# Binding a type II restriction endonuclease with an antibody Fv

The target, a type II restriction endonuclease from Pseudomonadota: MANDAINFRSSCIKTLSAVEVRPDRSNQHEFNGVQALKNLFGLERVSSEARFSIRGESVECISGVTWYDAREAHPSRSEHRLYFQTNNVMAQAQEGDNIVIGFGRDNSLQFVLIKNGSQGHSGRIQNWLEE

The starting Fv, numbered sequentially along each chain: VH: EVQLVESGAEVKKPGSSVKVSCKASGGTSRSNAMSWVRQAPGQGLEWMGGIFRRFGFANYAQKFQGRVTITADRSTSTVYMELSGLRSEDTAVYYCARSEFEDIDLFIDLWGRGTLVTVSS VL: QSVLTQPPSASGTPGQRVTISCSGSSSLMGDNYIYWYQQLPGTAPKLLIYRDNKRPSGVPDRFSGSKSGTSASLAISGLRSEDEADYYCATRDGLLDIDVFGGGTKLTVL

In silico complex, binder last:
């Protein structure tokens, strides 16, 4: 019933900041495309269903995710972003929670929310850490 | 071209269960998301639930929670819907439907022809 | 509770423009795209409009969709007798992970 740890092929982890979890931005859940996320996704556009889950709880859902260059038309500049549909898992995210984003061994895209104070929370990780 | 084929019409007694199947033909489904929608005579469309086959994840409308079970057999590309505790108001056409993914959005883009389930004494 | 509300009926004469409304809560309408389905008598529904205002291949451009605030509209210009059908708006509620259909609008072409 409760969601167990996922065996990722590749992943990144970060502690969510207050800006990233503001409830008045339900349609604007984005992460900046820093180098760690570029290493995870590459530079080409990715559009995929992803499984969202809360580790140690039974909450999960499937939602859409897009990785894209917001300045795709610009001849010399890029600005990658990771955008995801409003969903029940990310709606429960709070500042200080950790988020793991990666690909499982079956190549499925996974977002795992790890609540602050729960088992599996690795402490504060200020910048995306590749695993 | 992909087509969705439901199992044939059934007549059932109150209190029994029905299990309807849906198979995609003409192309294996790359579609991960399948759902069941019913329509009682003269009434509107009512979403019952769906399944994401790749993840083994099923979700149901609150009205049917506890009475409906949706499963998939990935080896045969078949999705099943079982509705228990049948009553006369469960008489309806039952559609299977495929959802496609575009960008971040998931929506039904293909419907089967539907199968009539009649609940009669 | 996720609910989409449509008028139960609408009518027009050939050549006219008819609109069919669809409304819901601000969060439901603001967070999610609206879809429209046409159900001709005796047939399964077919996708007519997706992502508020886009037409799949094969749908004539006299069908259009729009959304503003807590309301969405399907417009049919140059109304034809073959447009007589039931029309349903729908959405995917991402927070509950369910599909929601409006009650449907029966369009009569006089």
């Amino acid at each position: 019933m409760a969601n167990d740890a996922i065996n990722f092929r590749s992943s990144c982890i970060k502690t969510l900041s207050a800006v990233e979890v503001r409830p008045d931005r339900s349609n604007q859940h984005e992460f900046n495309g820093v180098q760690a996320l570029k290493n995870l996704f590459g530079l080409e556009r990715v559009s995929s269903e992803a499984r969202f889950s809360i580790r140690g709880e039974s909450v999960e859902c499937i939602s859409g995710v897009t990785w894209y260059d917001a300045r795709e038309a610009h001849p010399s500049r890029s600005e990658h972003r990771l955008y995801f549909q409003t969903n029940n898992v990310m709606a429960q995210a709070q500042e200080g929670d950790n988020i793991v984003i990666g690909f499982g061994r079956d190549n499925s895209l996974q977002f795992v929310l790890i609540k602050n104070g729960s088992q599996g929370h690795s402490g504060r990780i200020q910048n995306w850490l590749e695993e | 071209e992909v087509q969705l084929v439901e199992s044939g019409a059934e007549v059932k007694k109150p209190g029994s269960s029905v299990k309807v199947s849906c198979k995609a033909s003409g192309g294996t489904s790359r579609s991960n998301a399948m759902s069941w929608v019913r329509q009682a005579p003269g009434q509107g469309l009512e979403w019952m639930g769906g399944i994401f086959r790749r993840f083994g994840f099923a979700n149901y409308a609150q009205k049917f929670q506890g009475r409906v079970t949706i499963t998939a057999d990935r080896s045969t590309s078949t999705v099943y819907m079982e509705l228990s505790g049948l009553r006369s108001e469960d008489t309806a056409v039952y559609y299977c439907a495929r959802s496609e993914f575009e960008d971040i959005d998931l929506f039904i883009d293909l419907w089967g022809r539907g199968t009539l389930v009649t609940v009669s004494s | 509770q996720s609910v989409l509300t449509q008028p139960p009926s609408a009518s027009g004469t050939p050549g006219q423009r008819v609109t069919i409304s669809c409304s819901g809560s601000s969060s439901l309408m603001g967070d999610n795209y609206i879809y429209w389905y046409q159900q001709l008598p005796g047939t399964a529904p077919k996708l007519l409009i997706y992502r508020d205002n886009k037409r799949p291949s094969g749908v004539p451009d006299r069908f259009s969709g729009s959304k503003s605030g807590t309301s969405a509209s399907l417009a049919i210009s140059g109304l034809r007798s073959e447009d007589e059908a039931d029309y349903y708006c729908a959405t995917r509620d991402g927070l509950l992970d369910i599909d929601v259909f409006g009650g449907g609008t029966k369009l009569t072409v006089l």

All structures and binding outcomes described here were computed, not measured.

## The heavy-chain loops and the neighbouring CDR-L3

With heavy-chain F55Y, I104T and D105H, the predicted interaction suffered greatly. In the starting design, F55 had rested on target A50, R51, I62 and S108, and I104 on target G64, V65, Y83 and Q85, while D105 had no steady partner. The variant could not be placed reliably, leaving the cause open. The starting design remained the template, meaning the best design so far, on which each new variant was built.

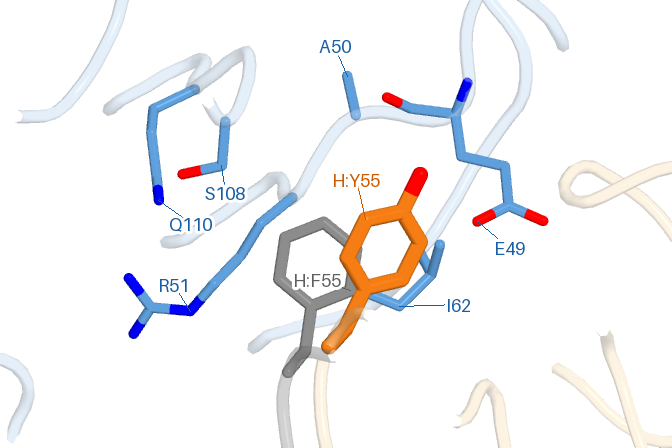
Heavy-chain F55Y is laid onto the template's pose, with the old side chain gray, the new one orange and target residues including R51, I62 and S108 blue. These views use one predicted model apiece and draw its polar contacts as dashes; a bond that most other predictions lack is treated as absent in the text.

After heavy-chain I104T and light-chain G94S, predicted binding remained comparable, and neither was kept. The smaller threonine lost target Q85. Serine, where glycine had only grazed the target, lay against Q85 and hydrogen-bonded to the target T86 backbone. The loss and gain may have cancelled.

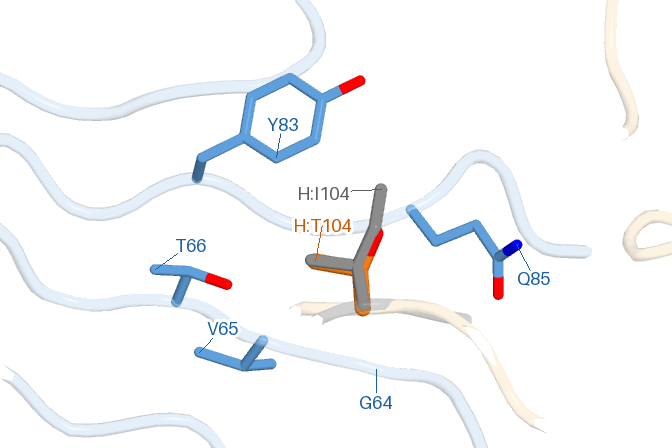
Heavy-chain I104T is shown with target G64, V65, Y83 and Q85.

Heavy-chain F52P, R54T and F101W left a far weaker predicted binder, with no dependable pose. F52 had covered target E49 and I62, R54 had hydrogen-bonded to the backbone of target D106 and N107, and F101 had spanned target S47, S48, E49 and G64. Proline can distort a loop and tryptophan needs extra room, but no replacement could be singled out.

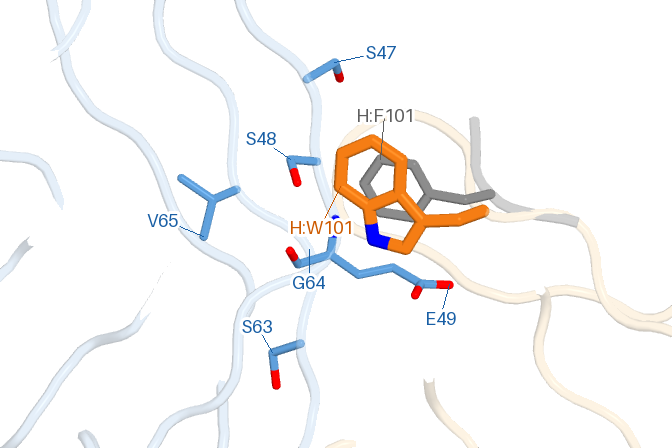
Heavy-chain F101W is overlaid on the template's pose near target S47, E49 and G64.

Light-chain G94S and D97Q gave the variant the predicted advantage, and it became the template. S94 again met target Q85 and the T86 backbone. D97 had only brushed target C61 and I62, whereas glutamine settled against C61 and hydrogen-bonded to target S63. Its longer, neutral side chain plausibly reached that strand more easily, although the gain belonged to the pair.

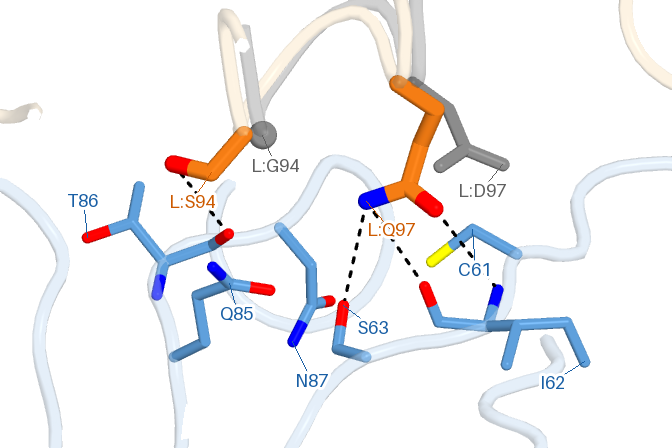
Light-chain D97Q and G94S appear with target C61, S63, Q85 and T86.

## CDR-H3 and the surrounding contacts

Heavy-chain I104T and D105H decreased predicted affinity and were dropped. Histidine gained packing and a hydrogen bond at target Q85, which aspartate had hardly reached, but position 104 lost its own packing and backbone hydrogen bond there. Heavy-chain F101 also left target S47, while heavy-chain R54 gained a salt bridge to target E49. The new polar contacts apparently did not repay the losses.

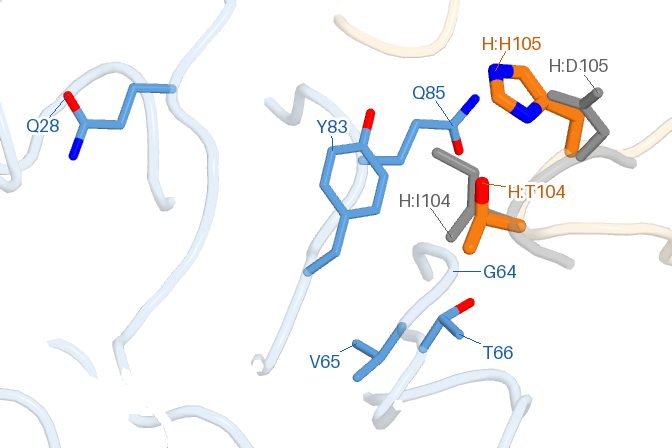
Heavy-chain I104T and D105H are drawn beside target T66, Y83 and Q85.

When heavy-chain A33S and F55L and light-chain L95Y were introduced, binding was predicted to weaken sharply. A33 had skimmed target E49, F55 had lain on target R51, I62 and S108, and L95 had touched target N87. Losing one ring or making room for another might have been costly, but the variant's placement was too uncertain to tell.

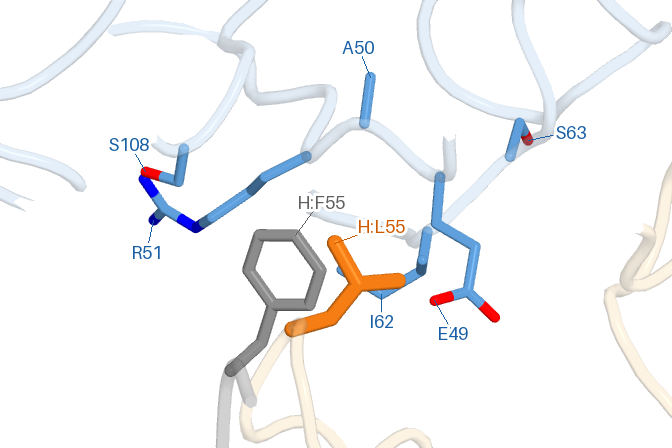
Heavy-chain F55L is superimposed on the template's pose near target R51, I62 and S108.

The modelled interaction suffered severely with heavy-chain F101E and I104T plus light-chain L95N. All three put polar groups in place of hydrophobic side chains at the interface, and no reliable pose emerged. Glutamate at 101 would also have brought a negative charge close to target E49, a possible source of repulsion.

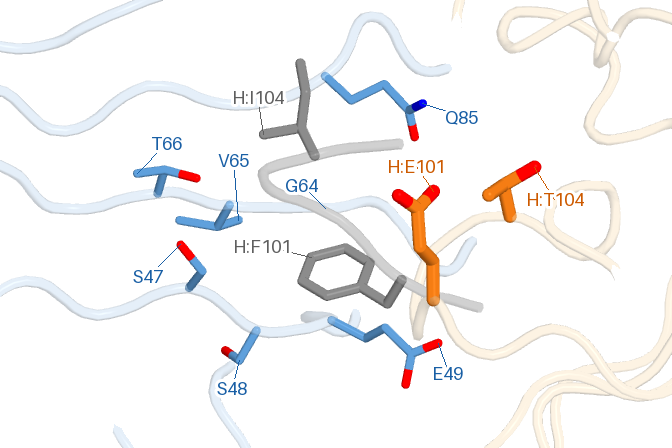
Heavy-chain F101E and I104T are laid onto the template's pose beside target E49, G64 and Q85.

Predicted binding deteriorated greatly after heavy-chain R30Y and F101P with light-chain S94N. R30 had made no lasting contact, so the likelier causes were losing the F101 ring over target E49 and G64, or disturbing the S94 bond to target T86. Without a trustworthy pose, these could not be separated.

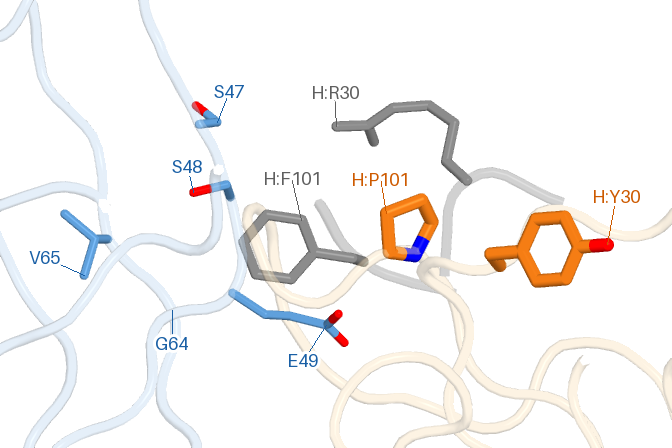
Heavy-chain F101P and R30Y are overlaid on the template's pose with target S47, E49 and G64.

## The side chains around target I62

Heavy-chain F55Y and F57L with light-chain G30D produced a stronger predicted binder, which became the template. Y55 kept target R51 and I62 but lost S108. L57 covered target E60, C61 and I62 as phenylalanine had, suggesting that a ring was unnecessary there. Light-chain position 30 made no steady contact before or after. Heavy-chain F101 traded target S47 and S48 for S63, and heavy-chain F52 lost target E49. These shifts did not clearly explain the gain.

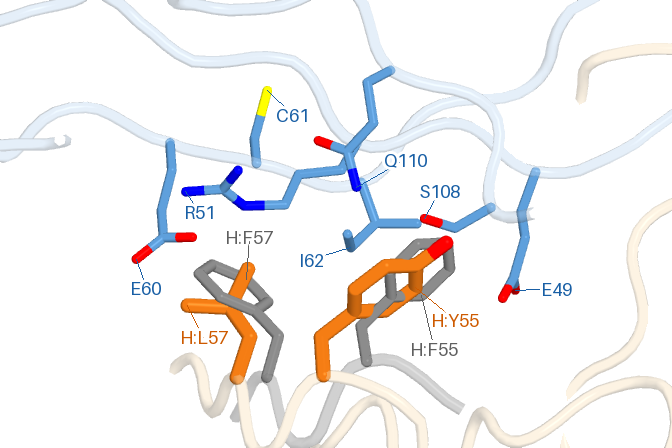
Heavy-chain F55Y and F57L are shown against target R51, E60, C61 and I62.

Against heavy-chain F52T and F101H, the template held a large predicted advantage. F52 had rested on target I62, and F101 on target E49, S63 and G64. The variant found no convincing pose, perhaps because smaller, more polar side chains could not supply the same broad packing surface.

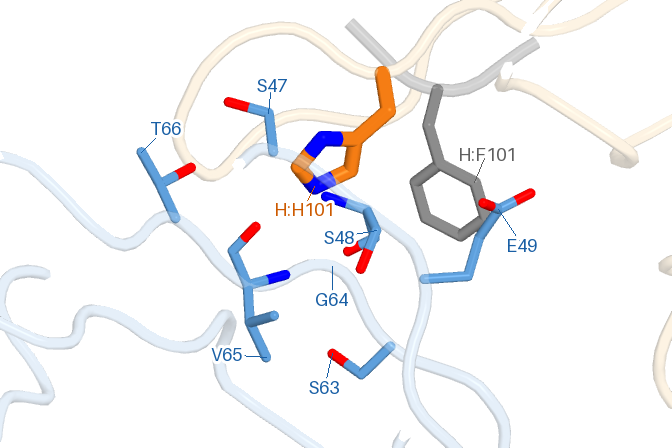
Heavy-chain F101H appears beside target E49, S63 and G64.

Heavy-chain F52V and light-chain D31Q greatly decreased predicted affinity and left the pose uncertain. D31 had only grazed target T86, whereas F52 had lain against target I62. Suspicion therefore fell on valine, which is hydrophobic but may have been too short to stand in for the ring.

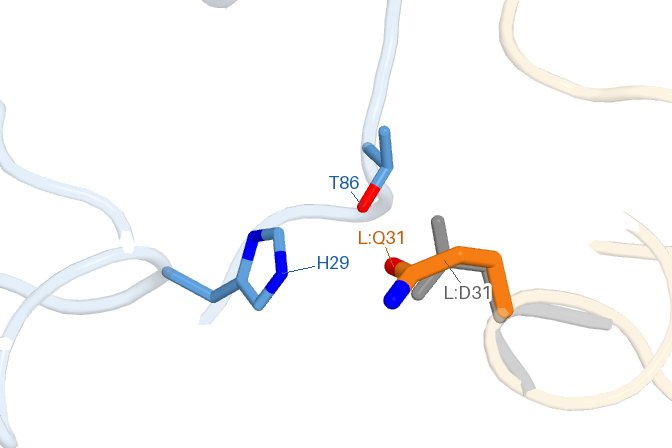
Light-chain D31Q is laid onto the template's pose near target H29 and T86.

Once heavy-chain Y55S, F101V and D105N were introduced, binding was predicted to weaken markedly. Serine lost target R51 and scarcely reached I62. Valine lay on target S47, S48 and E49, away from S63 and G64, while asparagine, like aspartate, only skimmed target Q85. Heavy-chain R54 also lost target D106 and S108. Removing the rings probably loosened the hold on the strand carrying target I62.

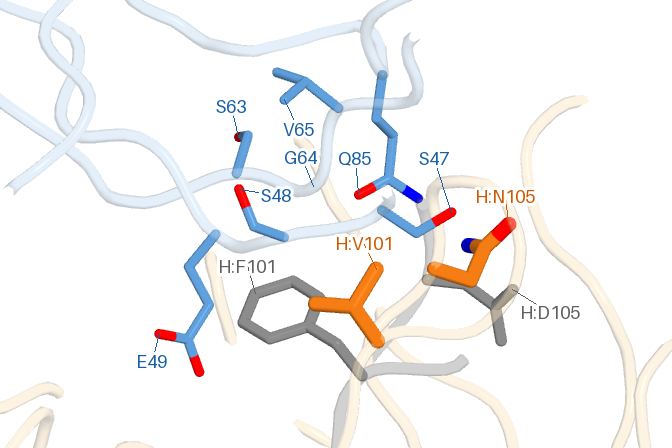
Heavy-chain F101V and D105N are drawn with target S47, E49, G64 and Q85.

## The polar contacts at target R45, T66 and Q85

The predicted interaction benefited from heavy-chain E100I, I104T and D105H, and all three entered the template. Threonine kept target G64, V65 and Q85, added Y83 and hydrogen-bonded to T66, while heavy-chain D103 lost its own bond to T66. Histidine settled against target Q85. Position 100 had no steady contact as either residue. Since I104T and D105H had earlier been unfavourable as a pair, the difference presumably came from E100I, the intervening template changes, or both.

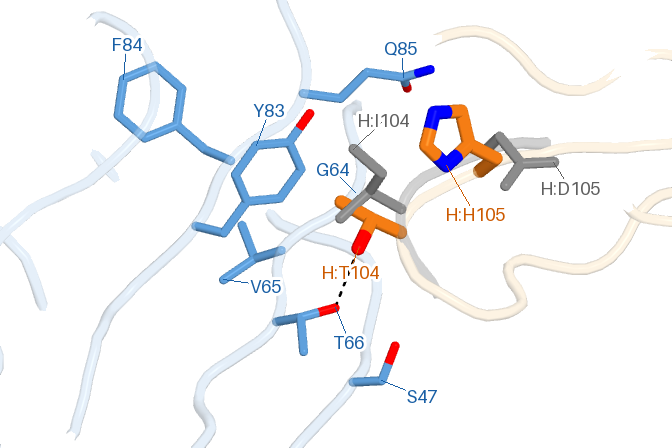
Heavy-chain I104T and D105H are shown among target V65, T66, Y83 and Q85.

After heavy-chain N32S and R53P with light-chain D30E, predicted binding stayed comparable, and the template was retained. Serine preserved the hydrogen bond to target E49, and the other two positions still lacked steady partners. Heavy-chain Y55 gained target E49, but heavy-chain D103 lost its salt bridge to target R45, and heavy-chain T104 lost target T66 and Q85. The contacts did not reveal why this cost so little.

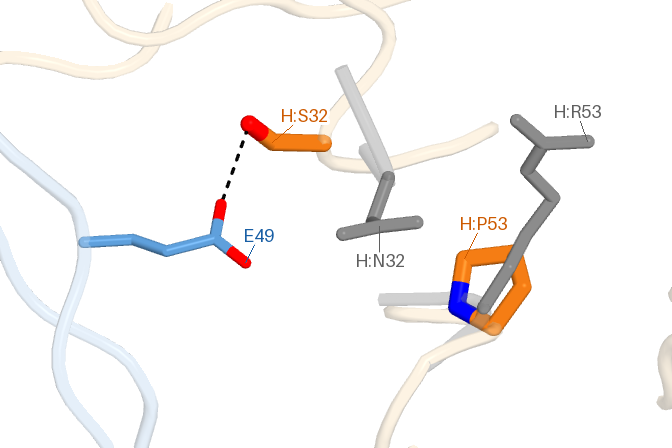
Heavy-chain N32S and R53P appear with target E49.

Heavy-chain Y55F and light-chain S94A left a weaker predicted binder and were not kept. Phenylalanine added target E49 and S108 to R51 and I62. Alanine still touched target Q85 but lost the hydrogen bond to the T86 backbone. Each replacement removed a hydroxyl, and serine's had the clearer role, though neither was tested alone.

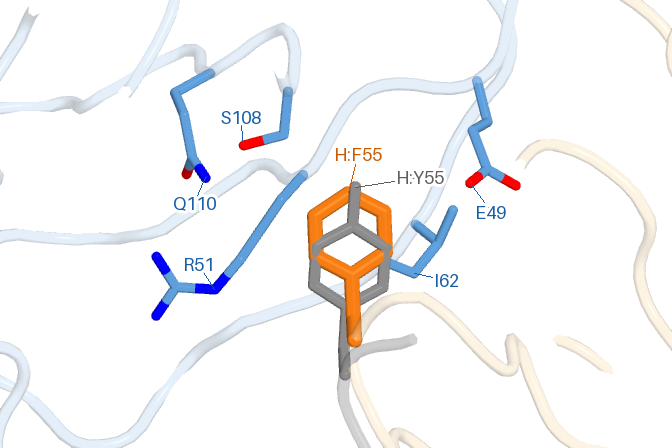
Heavy-chain Y55F is drawn beside target E49, R51, I62 and S108.

Compared with heavy-chain D103T and light-chain S94H, the template kept the predicted advantage. Neutral threonine gave up the salt bridge to target R45 and only brushed target S47 and T66. Histidine kept target Q85 without bonding to T86, and heavy-chain T104 lost target T66 and Q85. The missing polar contacts offered a plausible explanation.

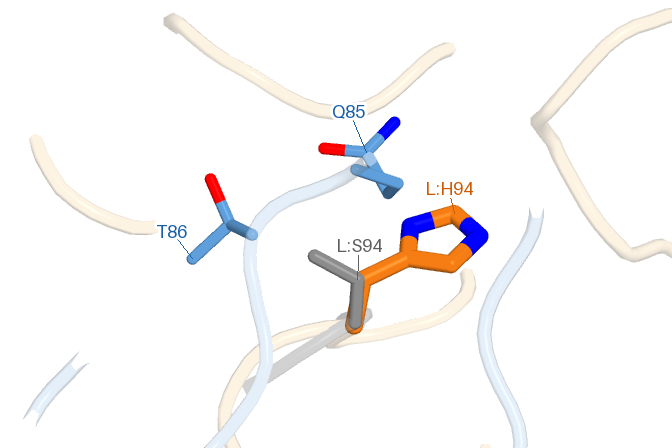
Light-chain S94H is shown with target Q85 and T86.

## The whole interface

The best design carried heavy-chain F55Y, F57L, E100I, I104T and D105H, with light-chain G30D, G94S and D97Q. It had a confidently modelled interface and was predicted to bind far better than the start. It included every replacement from the poorly performing first variant, a reminder that a replacement's value can depend on the surrounding sequence.

Its sequence: VH: EVQLVESGAEVKKPGSSVKVSCKASGGTSRSNAMSWVRQAPGQGLEWMGGIFRRYGLANYAQKFQGRVTITADRSTSTVYMELSGLRSEDTAVYYCARSIFEDTHLFIDLWGRGTLVTVSS VL: QSVLTQPPSASGTPGQRVTISCSGSSSLMDDNYIYWYQQLPGTAPKLLIYRDNKRPSGVPDRFSGSKSGTSASLAISGLRSEDEADYYCATRDSLLQIDVFGGGTKLTVL

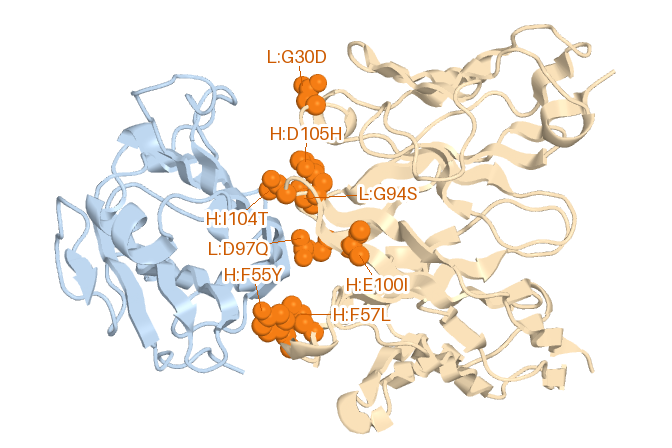
The final complex shows the target in pale blue and the binder in pale orange, with side chains that differ from the start as orange spheres.

The predictions favoured a binder that covered the target strand from E60 to T66, using aromatic rings at heavy-chain 52, 55 and 101 and a hydrophobic side chain at heavy-chain 57, where leucine sufficed. Around that core they favoured polar partners. On the heavy chain, these were a small hydrogen-bonding residue at 32 for target E49, aspartate at 103 for target R45 and, in a suitable background, threonine and histidine at 104 and 105 for target T66 and Q85. On the light chain, they were serine at 94 for the target T86 backbone and glutamine at 97 near target C61 and I62, alongside leucine at 95 against target N87.

The predictions argued against replacing heavy-chain F52 or F101, removing the ring at heavy-chain 55, or giving up light-chain S94. Every variant that did so fared worse, although each carried other replacements too.